An exposed protein surface offers backbone groups and charged side chains that water already satisfies, so a binder must compensate for the water it displaces. The copper chaperone CopZ from Bacteroidota posed this problem at a site spanning helix, strand and loop.

Target sequence: MKTLQFTTNINCNCCVAAVKPLLDKESRIQKWHVATGEPQKTLTIETEELNTSDIQSLVGRAGFNAQPR

Starting nanobody (VHH) sequence: QVQLQESGGGLVQAGGSLRLSCAASGRTEDVHIYGWFRQAPGKEREFVAAISVADGDTKYVDSVKGRFTISRDNSKNTVYLEMNSLKPEDTAVYYCGARGFGGINWERPSWYSYWGQGTQVTVSS

Here is the predicted structure of the unmutated complex.
Amino acid sequence: MKTLQFTTNINCNCCVAAVKPLLDKESRIQKWHVATGEPQKTLTIETEELNTSDIQSLVGRAGFNAQPR
Amino acid sequence: QVQLQESGGGLVQAGGSLRLSCAASGRTEDVHIYGWFRQAPGKEREFVAAISVADGDTKYVDSVKGRFTISRDNSKNTVYLEMNSLKPEDTAVYYCGARGFGGINWERPSWYSYWGQGTQVTVSS
């Protein structure tokens, strides 16, 4: 299990609701969380198999940006 | 930092109905999924139902589908479990749980960080 963190523009409740289906459908993502109360809107991902570019692609399909930290 | 308090349990005859409530307080903005679990004497804690804060999506164990409904009232930070057509095998202590992340395995009690004290539901035949 490895932890990946990203600075994102997922900045509101509806933004989290928009990204949730894509993250929850990906069975290789064990846990995810977006800290919308923080300035950087950190997305934290726990996964065994996925890398940072995989997560950037998923977030991008939802219409948001993720930059690895 | 999230406190949960269940209420609404009691004794009811088979075929009856109860509504359980779970009042959440503290840092409730950190919660992503609320779940209801139950534990009968001599058994492991069993998943019943869960609801996602982000979009209201729900999951149920097969044995309660069509009989139980999980719902959430955002204005009161309260999660409900409406139980209809109750059976003696539904007898258990019912627990409300909360976890701060999305993903898989909504049914796994070890992935929930906050728990209430439980409320007893007893269904007589």
């Amino acid at each position: 299990m490895k932890t990946l963190q990203f600075t994102t523009n997922i900045n509101c409740n509806c933004c989290v609701a928009a990204v949730k289906p894509l993250l929850d459908k990906e069975s290789r993502i064990q846990k995810w969380h977006v800290a919308t109360g923080e300035p950087q809107k950190t997305l934290t991902i726990e996964t065994e198999e996925l890398n940072t570019s995989d997560i950037q692609s998923l977030v991008g399909r939802a219409g948001f940006n993720a930059q690895p930290r | 930092q999230v406190q949960l308090q269940e209420s609404g349990g009691g004794l009811v005859q088979a075929g009856g109905s109860l509504r359980l409530s779970c009042a959440a307080s503290g840092r409730t903005e950190d919660v992503h999924i609320y779940g209801w679990f139950r534990q009968a004497p001599g058994k492991e804690r069993e998943f019943v139902a869960a609801i996602s804060v982000a979009d209201g999506d729900t999951k149920y164990v097969d044995s309660v589908k069509g009989r139980f409904t999980i719902s959430r009232d955002n204005s009161k930070n309260t999660v409900y479990l409406e139980m209809n057509s109750l059976k003696p095998e539904d007898t258990a202590v019912y627990y409300c749980g909360a976890r701060g992340f999305g993903g898989i395995n909504w049914e796994r009690p070890s992935w929930y960080s906050y728990w209430g004290q439980g409320t007893q539901v007893t269904v007589s035949s």

All structures and binding effects described here were computed, and none was measured. Numbering runs sequentially along each chain rather than by an antibody scheme.

Initially, the binder's CDR2 residues S52, D55 and D57 surrounded target K20, while its CDR1 residue H32 lay against target W32. In CDR3, binder F101 and W111 rested on target K31, and binder G102 and I104 formed main-chain hydrogen bonds with target W32 and Q30. Each design was made from, and compared with, the best so far, called the parent sequence.

The predicted effect of A54E+G102E+W111Y on binding was detrimental. No reliable complex emerged. Binder A54 had grazed target V16, A17 and K20, and G102 had met the target backbone, where a glutamate may not have fitted. The cost could not be assigned to any one replacement.

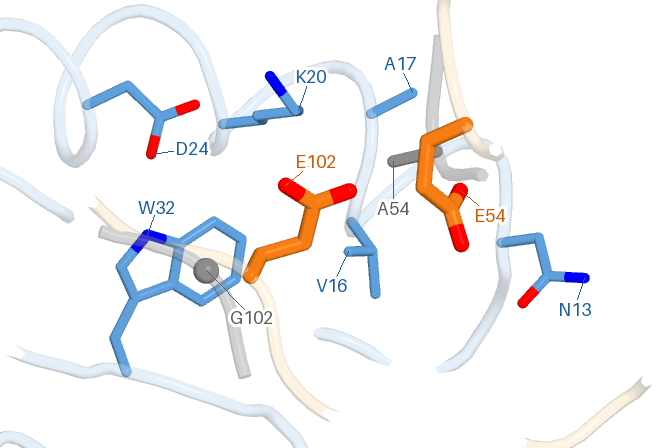
Binder G102E and A54E near target V16, K20 and W32, with old side chains gray, new ones orange and target residues blue. These views use one predicted model apiece and draw its polar contacts as dashes; some don't hold up in repeat predictions, and the text doesn't count them.

As a result of A54F+I104R, predicted affinity increased. Binder F54 covered target N13, V16, A17 and W32, a largely nonpolar patch that alanine was too small to fill. Binder R104 kept the main-chain bond to target Q30, lay against S27 and hydrogen-bonded to the backbone of D24 and E26. Binder H32 and G100 gained bonds to target V34 and H33, respectively, while binder G103 lost its bond to target D24. Both replacements entered the parent sequence, their separate contributions unresolved.

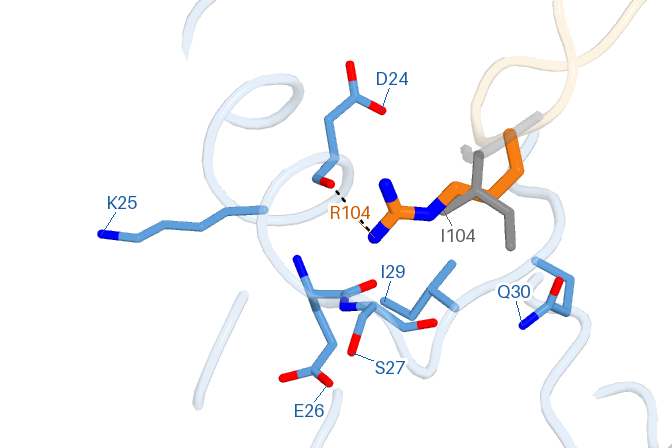
Binder I104R beside target D24, E26, S27 and Q30.

R104Y seemed to leave modelled affinity far lower. The nanobody could no longer be placed with confidence. Arginine's flexible chain and hydrogen-bond donors probably suited the target's backbone carbonyls in a way that a rigid phenol could not reproduce.

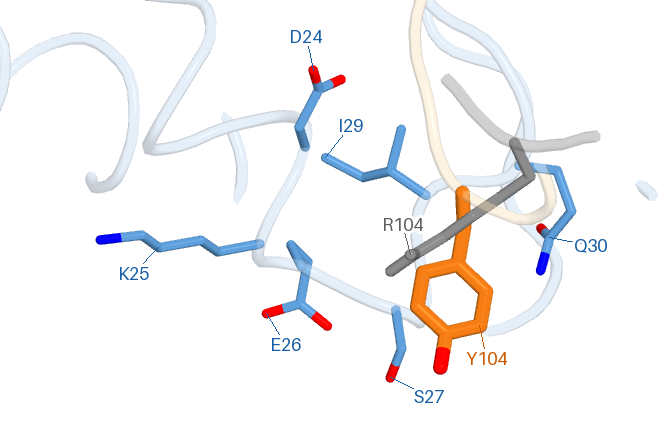
Binder R104Y beside target D24, E26, S27 and Q30.

The F54R+F101L variant showed greatly reduced predicted binding. Its orientation was uncertain, but it had given up the rings that lay on the target's V16 patch and on K31. Placing a charge on that patch may have been costly, although either replacement could have been responsible.

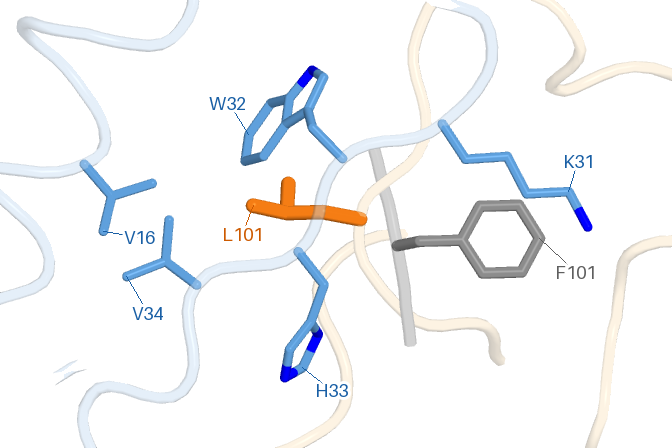
Binder F101L, laid onto the earlier design's pose, near target K31, W32 and H33.

The computed effect of S52T+D55E+R104K on binding was strongly detrimental. Although all were conservative replacements, no dependable structure resulted. Lengthening binder D55 may have disturbed its salt bridge to target K20, beside binder S52, and lysine lacked arginine's broad array of donors. Preserving charge was evidently insufficient.

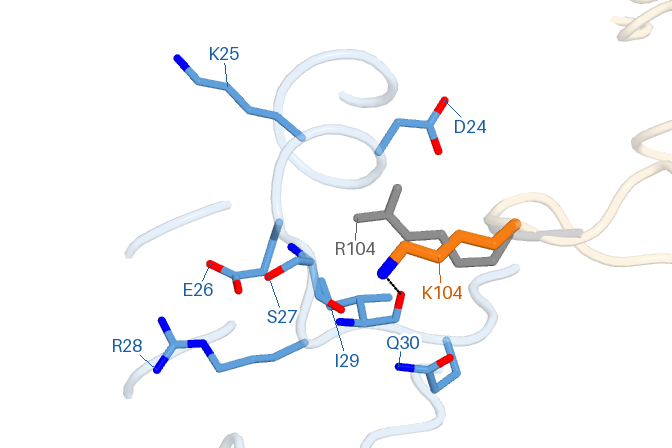
Binder R104K near target D24, E26, S27 and Q30.

As a result of R104H, expected affinity decreased. The histidine hydrogen-bonded to the backbone of target E26 and I29, but lost the contacts with D24, S27 and Q30. The shorter side chain apparently did only part of arginine's work.

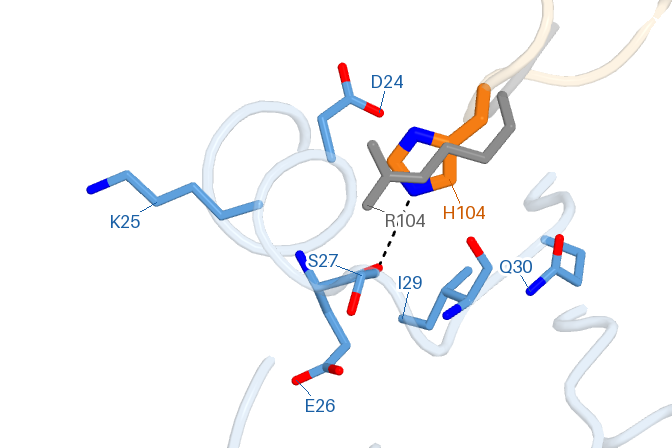
Binder R104H near target D24, E26, I29 and Q30.

G100D appeared to leave predicted affinity higher. This CDR3 residue bonded through its backbone to target H33 both before and after, so the contacts did not explain the gain. Replacing glycine may have restricted the loop's motion. D100 was carried forward.

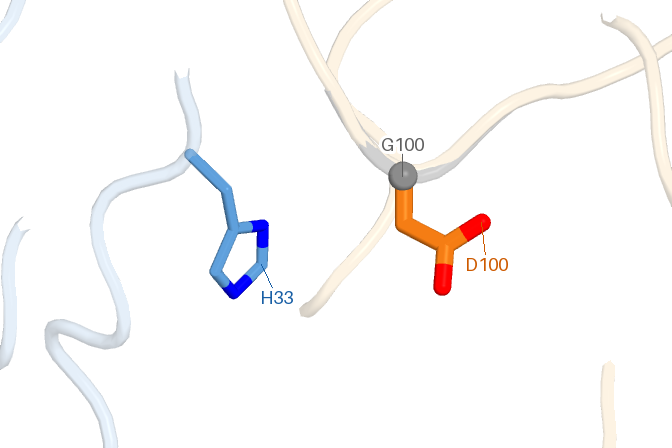
Binder G100D next to target H33.

The F101W variant showed much weaker modelled binding. The larger ring extended from target K31 onto W32, H33 and T44, but binder R104 lost both its packing and its main-chain bond with target Q30. Accommodating the indole may have displaced the rest of CDR3, so that a local gain in contact became a net loss.

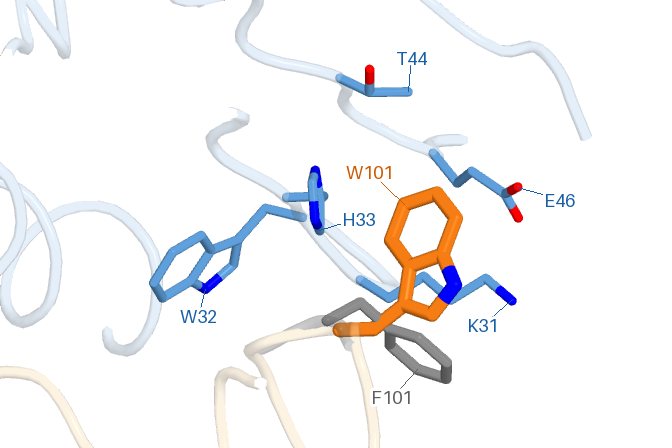
Binder F101W against target K31, W32, H33 and T44.

The predicted effect of D30S on binding was favorable. Aspartate and serine alike only brushed target H33 from CDR1, leaving the reason unclear; a neutral group may have been easier to accommodate at the rim. S30 joined the parent sequence.

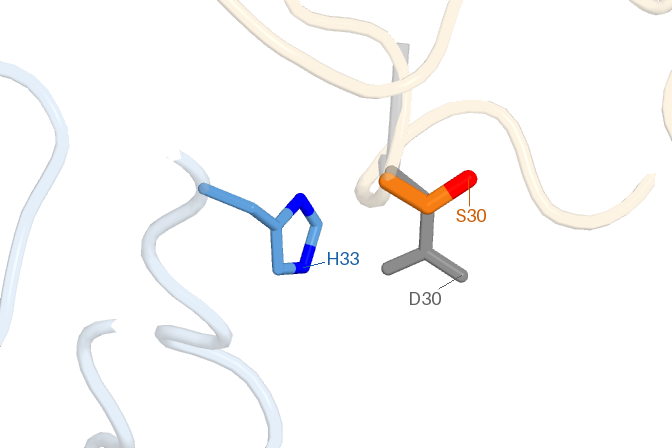
Binder D30S next to target H33.

As a result of H32F, computed affinity fell sharply. Phenylalanine still lay on target W32 and H33 but, lacking ring nitrogens, could not keep histidine's hydrogen bond to the V34 backbone. Binder F54 also lost its packing with target W32, and binder D100 its bond to target H33, suggesting that the histidine had helped align the neighboring loops.

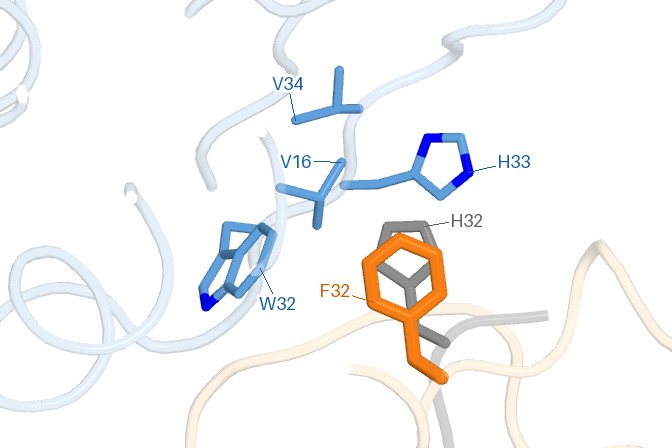
Binder H32F beside target W32, H33 and V34.

F101V seemed to leave predicted affinity much lower. No trustworthy arrangement was found. The short, branched valine probably could not replace the flat face that phenylalanine had presented to target K31.

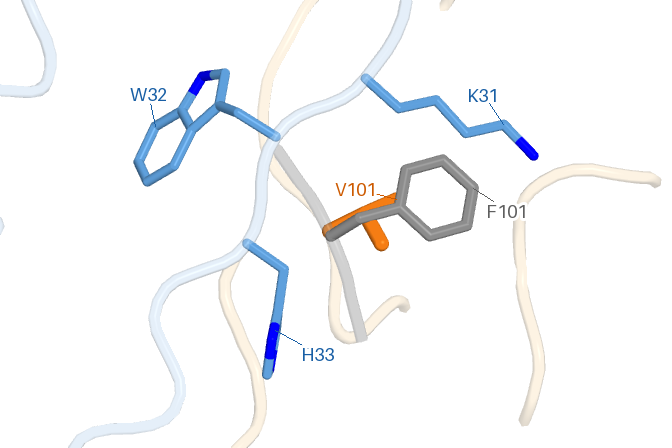
Binder F101V near target K31, W32 and H33.

The D57G+F101I variant showed severely reduced predicted binding, and its binding geometry was unresolved. Removing binder D57 eliminated a like-charge approach to target D24, but also a salt bridge to target K20, while isoleucine removed the ring at binder position 101. Either loss might have dominated.

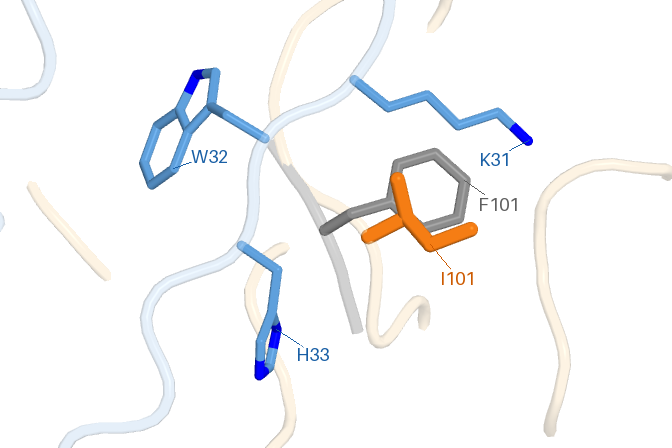
Binder F101I, superimposed on the earlier design's pose, near target K31, W32 and H33.

The modelled effect of N105G+W111E+S113D on binding was favorable. Where binder W111 had simply leaned on target K31, E111 formed a salt bridge with it. CDR3 positions 105 and 113 made no persistent target contact before or after. Binder F101 spread onto target W32 and H33, and a backbone bond to H33 passed from binder D100 to S30, while binder F54 lost its packing with target W32. The ion pair was a plausible contributor but was not tested alone. All three replacements were retained.

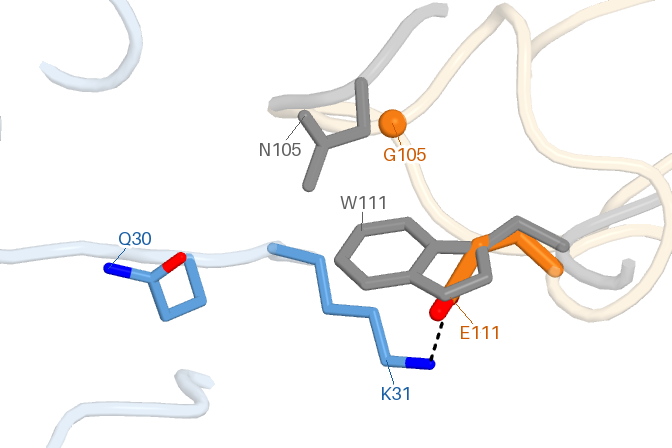
Binder W111E and N105G with target Q30 and K31.

As a result of D100E+E111M, predicted affinity decreased greatly. Methionine touched target K31 but could not pair with its charge. Binder E100 gained a backbone bond to target H33, and binder F54 returned to target W32. These gains were apparently outweighed by the missing salt bridge and other losses: the bonds from binder S30 to target H33 and from binder R104 to target D24, and the packing of binder F101 against target T44.

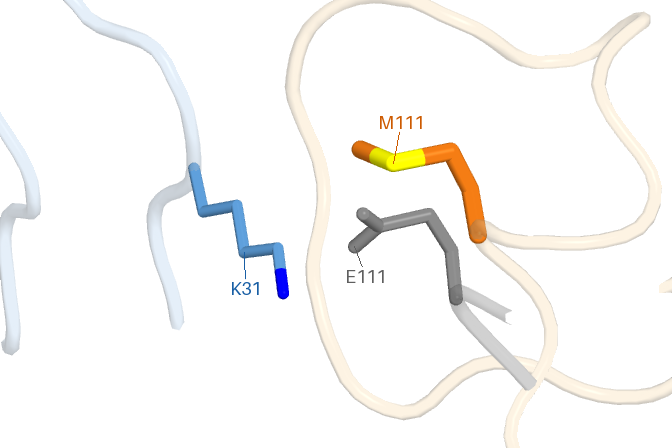
Binder E111M next to target K31.

G103S appeared to leave computed affinity far lower, with no well-defined complex. This CDR3 glycine had only skimmed target D24, Q30, K31 and W32. It may have permitted a close approach or a backbone turn that even serine hindered.

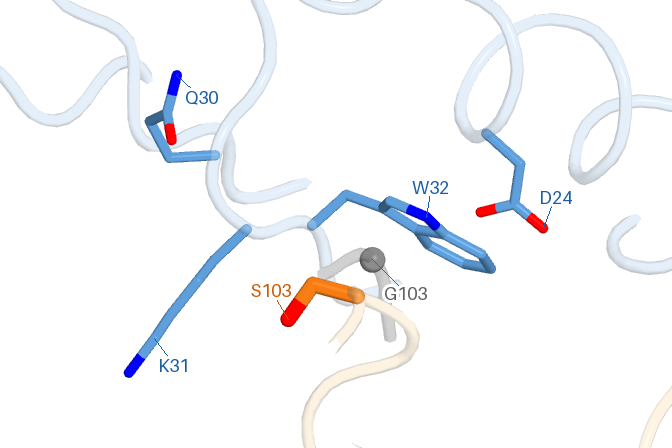
Binder G103S among target D24, Q30, K31 and W32.

The F101E variant showed greatly reduced modelled binding. Glutamate stayed against target K31 but lost the ring's packing with W32, H33 and T44, and brought its charge close to target E46. Lost surface and repulsion probably both counted against it, despite the nearby lysine.

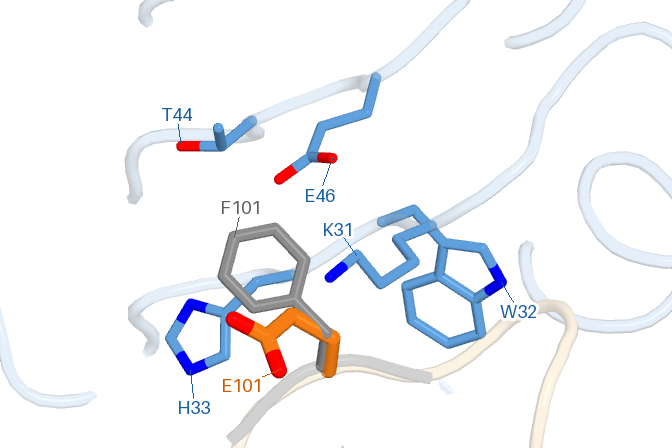
Binder F101E near target K31, H33, T44 and E46.

The predicted effect of F54L on binding was strongly detrimental. Leucine kept contact with target V16 but exchanged N13 and A17 for K20 and W32. Hydrophobicity alone seemed insufficient, and the broad ring probably fitted the helical surface better.

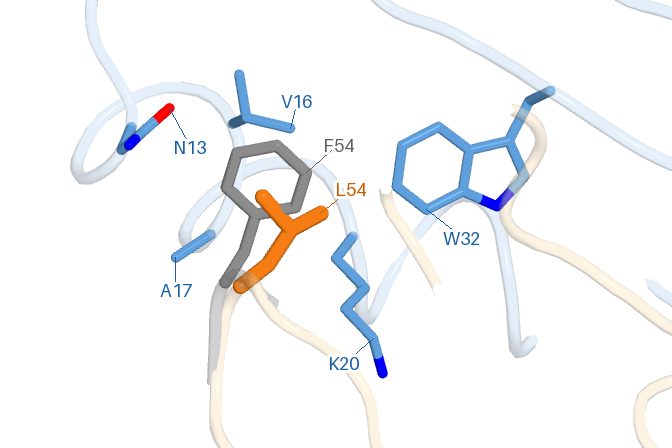
Binder F54L against target N13, V16, A17, K20 and W32.

The best design overall carried D30S+A54F+G100D+I104R+N105G+W111E+S113D. It was predicted to bind far better than the starting nanobody, and its interface was modelled with confidence.

Final sequence: QVQLQESGGGLVQAGGSLRLSCAASGRTESVHIYGWFRQAPGKEREFVAAISVFDGDTKYVDSVKGRFTISRDNSKNTVYLEMNSLKPEDTAVYYCGARDFGGRGWERPSEYDYWGQGTQVTVSS

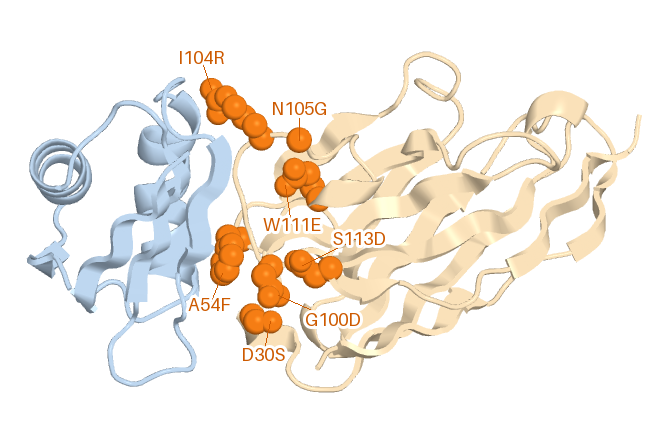
The final complex, with the target pale blue, the binder pale orange and side chains that differ from the start as orange spheres.

For this target, the predictions favored a binder that combined aromatic packing with hydrogen bonds to exposed backbone. Phenylalanine was preferred at binder position 54, over target N13, V16 and A17, and at binder position 101, over target K31, W32, H33 and T44. The target backbone was engaged by the binder's H32, G102 and R104. Acidic side chains met the target's lysines, binder D55 and D57 pairing with K20 and binder E111 with K31. The models also preferred binder S30, D100 and G103, for less evident reasons.

The predictions argued against enlarging, shrinking or charging binder F101, replacing F54 with leucine, removing the polar ring of H32, substituting tyrosine or histidine for R104, and giving G103 even a serine side chain.